Side-chain replacements in a nanobody against an AsnC-type HTH protein

The target was an HTH asnC-type domain-containing protein from an Acidobacteriota bacterium: MAVELDDLDLRIVSLLIKEGRTPAAQIADQIGLSRPAVADRLEKLERQGVIRGTTAVVDPVALGNKITAFVAARGPTMSPTGWRKFRDLMQREEILEVHTVAGDDCFFIKVRTKSIAELNELVQMFTAFPMSLATRTTIVMQTHCEKVGGIDLGGEEAATR

The starting binder was a nanobody (VHH): QVQLVESGGGLVQAGDSLRLACAASGINLIFYYVGWFRQAPGKEREYIARISGFDGDTYYADSVKGRYTISRDNAKNTAYLQMNSLKPEDTANYYCAALPAFYPIRSRGRFSYWGQGTQVTVSS

Predicted starting complex, target first:
Amino acid sequence: MAVELDDLDLRIVSLLIKEGRTPAAQIADQIGLSRPAVADRLEKLERQGVIRGTTAVVDPVALGNKITAFVAARGPTMSPTGWRKFRDLMQREEILEVHTVAGDDCFFIKVRTKSIAELNELVQMFTAFPMSLATRTTIVMQTHCEKVGGIDLGGEEAATR
Amino acid sequence: QVQLVESGGGLVQAGDSLRLACAASGINLIFYYVGWFRQAPGKEREYIARISGFDGDTYYADSVKGRYTISRDNAKNTAYLQMNSLKPEDTANYYCAALPAFYPIRSRGRFSYWGQGTQVTVSS
Repeated sequence: MAVELDDLDLRIVSLLIKEGRTPAAQIADQIGLSRPAVADRLEKLERQGVIRGTTAVVDPVALGNKITAFVAARGPTMSPTGWRKFRDLMQREEILEVHTVAGDDCFFIKVRTKSIAELNELVQMFTAFPMSLATRTTIVMQTHCEKVGGIDLGGEEAATR
Repeated sequence: QVQLVESGGGLVQAGDSLRLACAASGINLIFYYVGWFRQAPGKEREYIARISGFDGDTYYADSVKGRYTISRDNAKNTAYLQMNSLKPEDTANYYCAALPAFYPIRSRGRFSYWGQGTQVTVSS
């Protein structure tokens, strides 16, 4: 659904992409609106799903999640039981992103695990009955860039636009 | 662009049946729950039925249980609401809506897409 955002909405979003915990009072000061006007706009942005939530961006290695991998999965149309298992697997904390990608019933899945053994166990859940997906796993050697929200977090120049 | 388009509404007499359709484009309903809602003039919107696109599981509100049947045809990317034994109090604007069924636990689970509605009028 197309959501119409005016210039002030975009400036609010820009500030929150950079500093997700920016208080409404500070946003108001920076963009020249009253605090109630900012609060109304924030409520609208959340209601419309433009802002889906706020969370901490955490170093996964600090939490022991040493392995990042991408699992490409493909296979025939799953049974209803297969789909229910897939839905349940997507709730696991190791599963970070699940995408339908171009091609015949293909998924692209970002995962993080504490070990290669755990990664193997997780992958086997996709290949086992009832899902029976064929998988190809790519293990990340190093992440050079990861942008939450699509704007460089903490970049000085993002705020001057 | 995601669109949900309701059809099948109209004017009927008490005791008649109608079948509403909710045709989707821009999303694949197999990945969604499809809900039906209705709103009579001056009343709050009522959530009346839901079907899971991926496994066909259903829910009905007590107000319509036994009279309404929700179904889907994934090949046509369409959900249906069969309404039987219609009463004047069923008169309302009926909307369909779609909720992602596979949304991660940390994301908000709100109906994301809404149709424009189709009017059902039941005369005595």

The site centred on a target helix bearing the hydrophobic Trp83 and Met90 alongside the positively charged Arg84 and Arg87. In the starting model, the binder's Ile30, Phe31, Phe54 and Phe102 gathered around target Trp83. Its Tyr33 hydrogen-bonded to target Arg87, and its Asp55 formed a salt bridge with target Arg84. Residues are numbered sequentially along each chain, not by an antibody scheme. Nothing here was measured: every structure and outcome is a computed prediction.

1. The predicted effect of F54M, in CDR2, on binding was negative. The binder's Phe54 had rested against target Trp83, Arg84 and Arg87, and with methionine there the nanobody could not be placed reliably. In this starting arrangement, the rigid ring may have given support that a flexible chain could not. The starting design remained the running best.

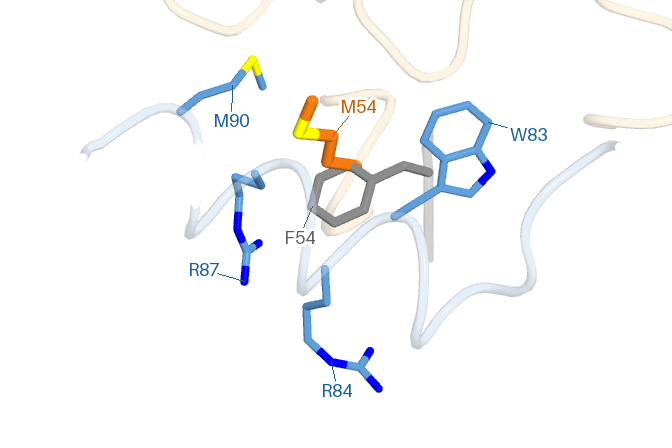
F54M is shown with the old side chain in gray, the new one in orange, and target Trp83, Arg84, Arg87 and Met90 in blue. The close-ups each come from a single predicted structure, whose polar contacts are dashed; a bond that most other predictions lack is treated as absent in the text.

2. For the S52V/S112H variant, modelled binding to the target improved. Neither serine had made a lasting contact, whereas Val52 in CDR2 lay against target Arg87, and His112 in CDR3 touched and hydrogen-bonded to target Arg52. The whole binder shifted: its Tyr33 gained a hydrogen bond to target Gln91, and its Asp55 moved its salt bridge from target Arg84 to Arg87. In exchange, binder Ile30 left target Trp83, binder Phe54 left target Arg84, and binder Arg50 approached the like charge of target Arg87. Neither replacement could be credited alone, and both were carried forward.

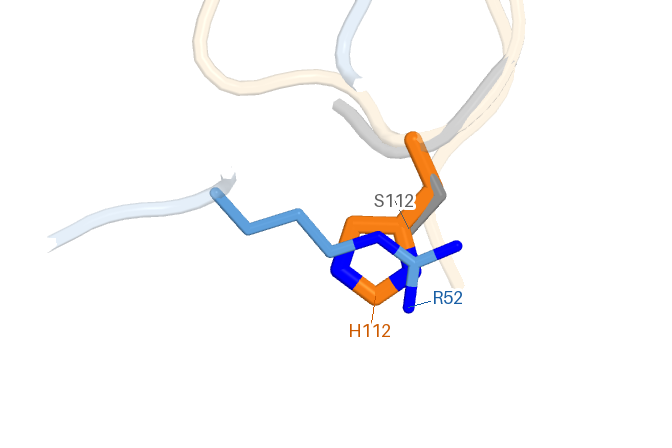
S112H is shown beside target Arg52, with the old binder laid onto the new pose.

3. The binder with D55I/D57I was predicted to underperform the running best by a wide margin. Both CDR2 aspartates had formed salt bridges with target Arg87, and Asp55 had also leaned on target Arg84. The variant had no dependable binding position. Isoleucine cannot offset an arginine's charge, which likely mattered, although the share of each replacement was unresolved.

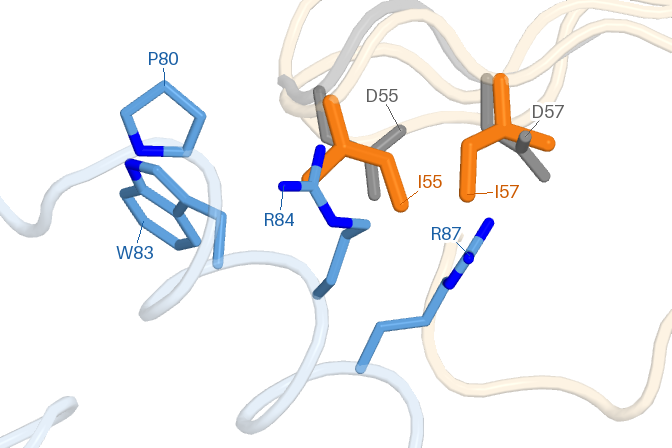
D55I/D57I is laid onto the earlier design's pose, near target Pro80, Trp83, Arg84 and Arg87.

4. The computed effect of F102Y, in CDR3, was strongly negative. The binder's Phe102 had nestled among target Phe86, Arg87, Met90 and Val98, and one added hydroxyl left the complex uncertain. This largely hydrophobic patch may have had no room for the hydroxyl, or no partner to make up for the water it would shed.

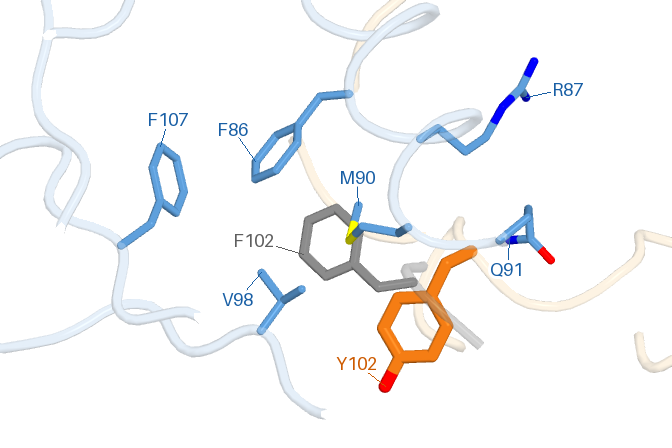
F102Y is shown among target Phe86, Arg87, Met90, Gln91, Val98 and Phe107.

5. For the A101L variant, predicted binding deteriorated sharply. Ala101 in CDR3 had made a backbone hydrogen bond to target Gln91, and no convincing complex emerged with leucine. Since leucine offers the same backbone groups, its bulk probably kept the loop from lying close to the target.

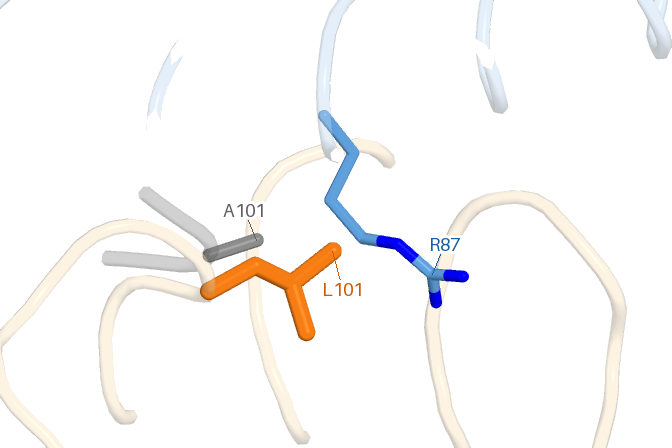
A101L is shown next to target Arg87.

6. The binder with Y33D was expected to fall far short of the running best. Tyr33 in CDR1 had hydrogen-bonded to target Gln91, while the variant's placement was unreliable. Aspartate is much shorter and lacks the ring, so it plausibly could not span the same gap. Negative charge was evidently not useful everywhere around the target's arginines.

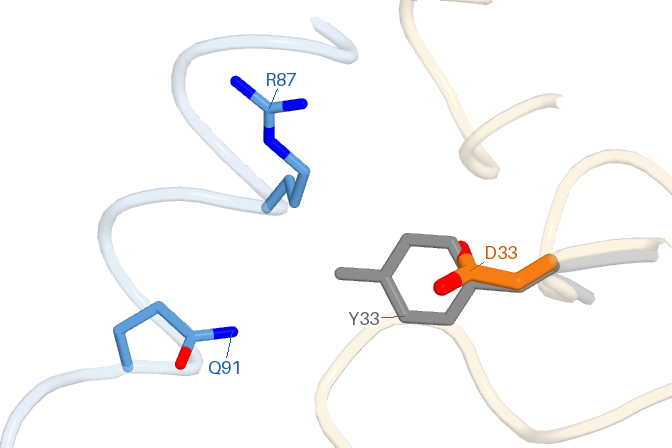
Y33D is shown with target Arg87 and Gln91.

7. The modelled effect of Y103A/F111R, both in CDR3, was severely negative. Binder Tyr103 had made a backbone hydrogen bond to target Gln91, and binder Phe111 had only grazed target Gly49. The variant found no well-defined position, a result these contacts did not readily explain. One or both rings may have helped to hold the loop in shape.

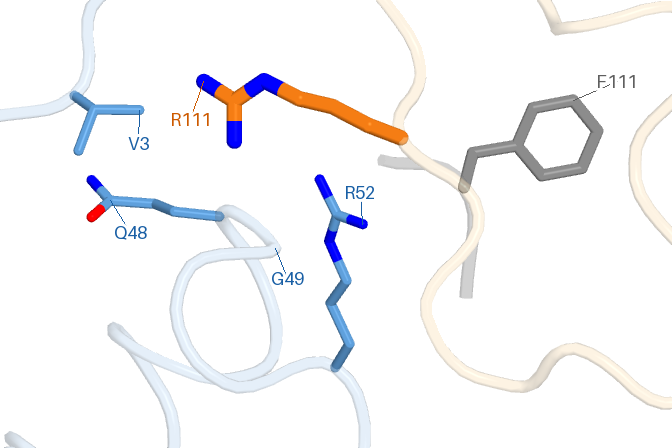
F111R is shown near target Val3, Gln48, Gly49 and Arg52.

8. For the F31L/Y33A variant, binding was predicted to deteriorate. In CDR1, Phe31 had pressed against target Trp83 and Phe107, and Tyr33 had supplied its hydrogen bond to target Gln91. With both rings gone, the binding geometry became doubtful. Lost aromatic packing, the lost hydrogen bond or both could have been responsible.

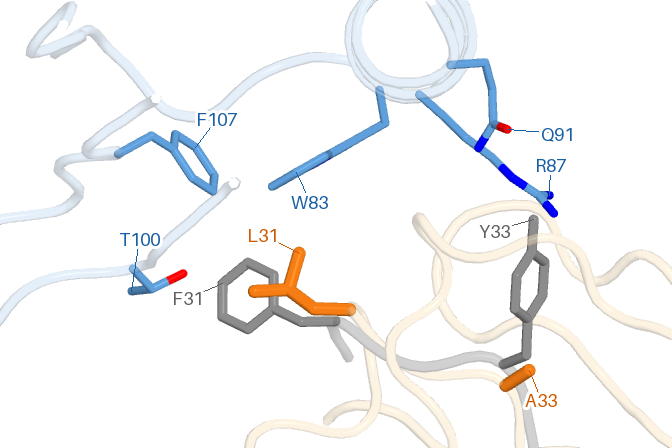
F31L/Y33A is shown with target Trp83, Arg87, Gln91, Thr100 and Phe107.

9. The binder with I30F was predicted to outbind the running best. Ile30 in CDR1 had lacked a consistent partner since the binder shifted, whereas Phe30 reached target Trp83. The longer, flat side chain probably recovered hydrophobic contact with the indole ring. I30F was carried forward alongside S52V/S112H.

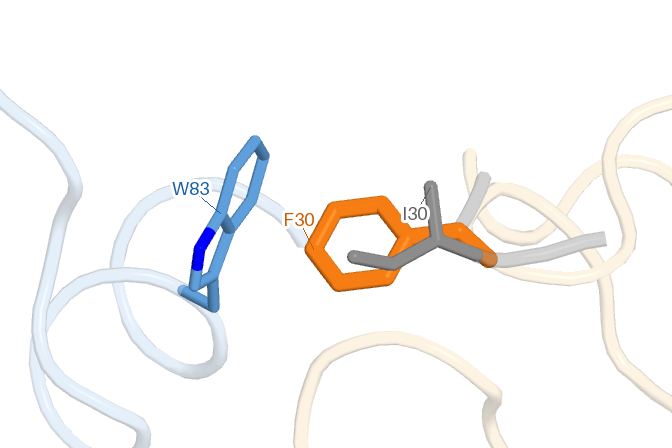
I30F is shown beside target Trp83.

10. The effect of V52T on computed binding was negative. Binder Val52 had sat against target Arg87, which threonine merely brushed. The binder also lost the Asp55 backbone hydrogen bond to target Arg84 and the Asp57 salt bridge to target Arg87, although its Arg50 no longer crowded that arginine. Threonine has nearly valine's shape, which suggested that a fully nonpolar surface better suited the hydrocarbon part of the arginine side chain.

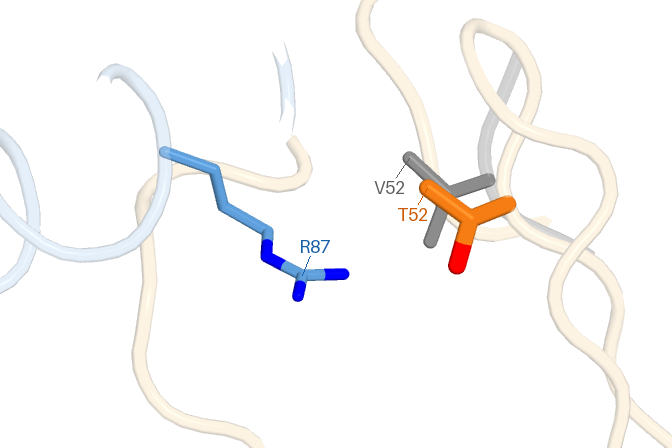
V52T is shown beside target Arg87.

11. For the D55W variant, modelled binding deteriorated greatly. Binder Asp55 had touched target Arg84, made a backbone hydrogen bond to it, and paired with the charge of target Arg87. Tryptophan gave no trustworthy complex. Loss of the negative charge was a likely cause, perhaps compounded by bulk.

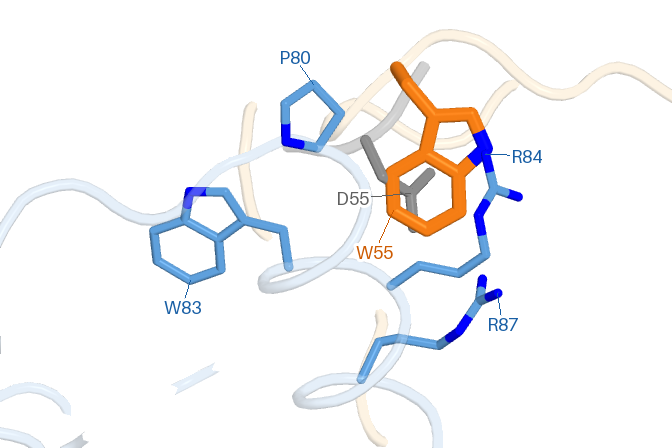
D55W is shown with target Pro80, Trp83, Arg84 and Arg87.

12. The binder with F30I/P104L was computed to lag far behind the running best. Returning to Ile30 gave up the contact with target Trp83, while Leu104 in CDR3 touched target Gln91 as proline had. The binder lost its Asp55 backbone hydrogen bond to target Arg84 and its Asp57 salt bridge to target Arg87. One like-charge pairing, binder Arg50 with target Arg87, gave way to another, binder Arg45 with target Arg47. Undoing I30F presumably explained part of the drop, and losing proline's rigidity may have added to it.

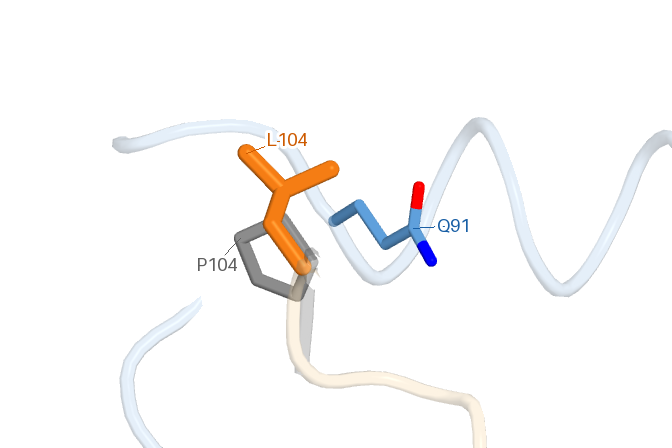
P104L is shown next to target Gln91.

13. The predicted effect of F54M, now made on the I30F/S52V/S112H background, was positive. Met54 kept the ring's contacts with target Trp83 and Arg87. Binder Asp57 gained a salt bridge with target Arg84, binder Ala101 met target Arg87, and binder Arg50 was no longer close to that like charge, although the Asp55 backbone hydrogen bond to target Arg84 was lost. Methionine's flexibility may have let the shifted interface settle. The contrast with the first variant showed how a replacement's value can depend on its surroundings. F54M was carried forward.

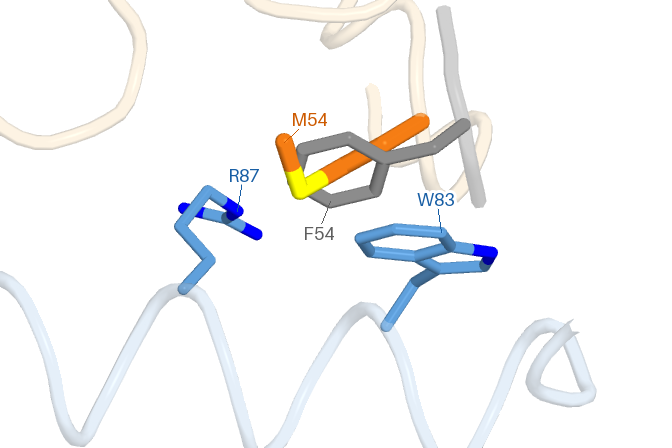
F54M is shown with target Trp83 and Arg87.

14. For the D55Q variant, binding was expected to deteriorate steeply. Binder Asp55 had still rested on target Arg84 and bridged to target Arg87, and glutamine left the nanobody without a clear placement. Glutamine is polar but neutral, and somewhat longer. Together with the isoleucine and tryptophan variants, it pointed to negative charge as the likely requirement here.

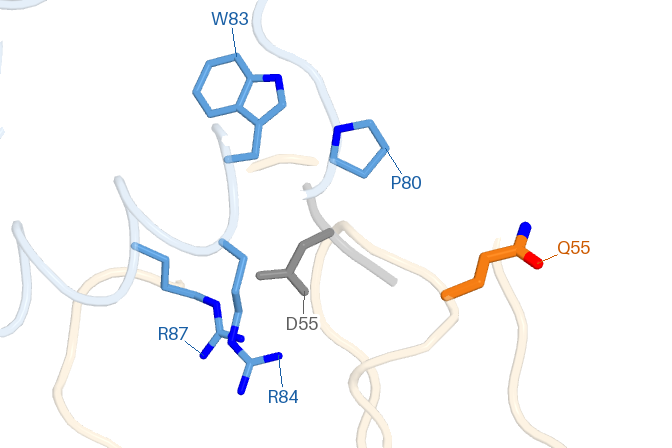
D55Q is laid onto the earlier design's pose, near target Pro80, Trp83, Arg84 and Arg87.

15. The binder with R110N roughly matched the running best in predicted binding. Arg110 in CDR3 had lain against target Glu46 in a salt bridge. Asn110 made no persistent contact, while binder Tyr33 gained a hydrogen bond to target Arg87. Either the salt bridge contributed little or the new bond may have offset its loss. The replacement was not kept.

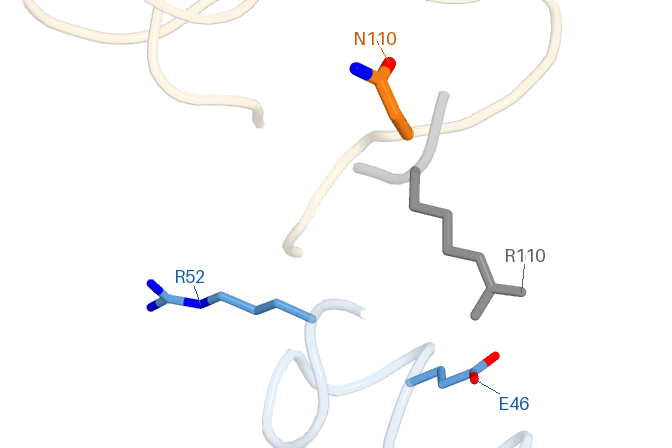
R110N is shown near target Glu46 and Arg52.

The overall best design carried I30F/S52V/F54M/S112H, had a confidently modelled interface, and was predicted to bind far better than the start: QVQLVESGGGLVQAGDSLRLACAASGINLFFYYVGWFRQAPGKEREYIARIVGMDGDTYYADSVKGRYTISRDNAKNTAYLQMNSLKPEDTANYYCAALPAFYPIRSRGRFHYWGQGTQVTVSS

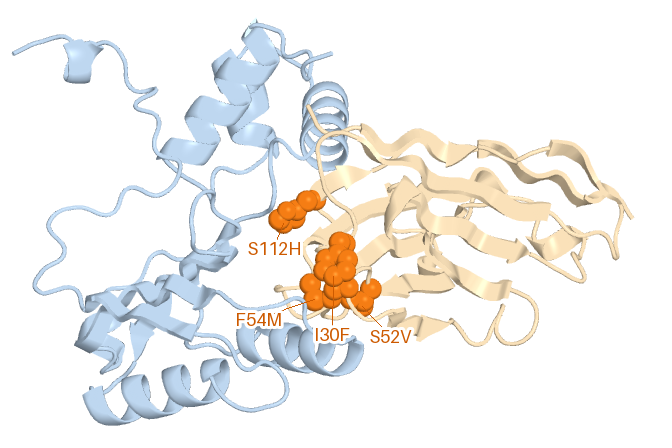
The final complex is shown with the target in pale blue, the binder in pale orange, and the side chains that differ from the start as orange spheres.

Against this target, the predictions favored hydrophobic packing bordered by well-placed acids. Target Trp83 was best served by phenylalanines at binder positions 30 and 31 and, once the other replacements were present, methionine at 54. The target patch of Phe86, Met90 and Val98 preferred phenylalanine to tyrosine at binder position 102. Target Arg84 and Arg87 suited the binder's Asp55 and nonpolar Val52, along with Asp57, which was never changed alone. Target Gln91 was held by binder Tyr33 and by backbone hydrogen bonds at a small Ala101 and at Tyr103, while binder His112 and Tyr113 met target Arg52.

The predictions disfavored removing the binder's charge at 55, adding a hydroxyl at 52 or 102, putting a bulky residue at 101, and shortening Tyr33. Paired replacements also suggested caution at its Phe31, Tyr103, Pro104 and Phe111, whereas its Arg110 salt bridge appeared dispensable.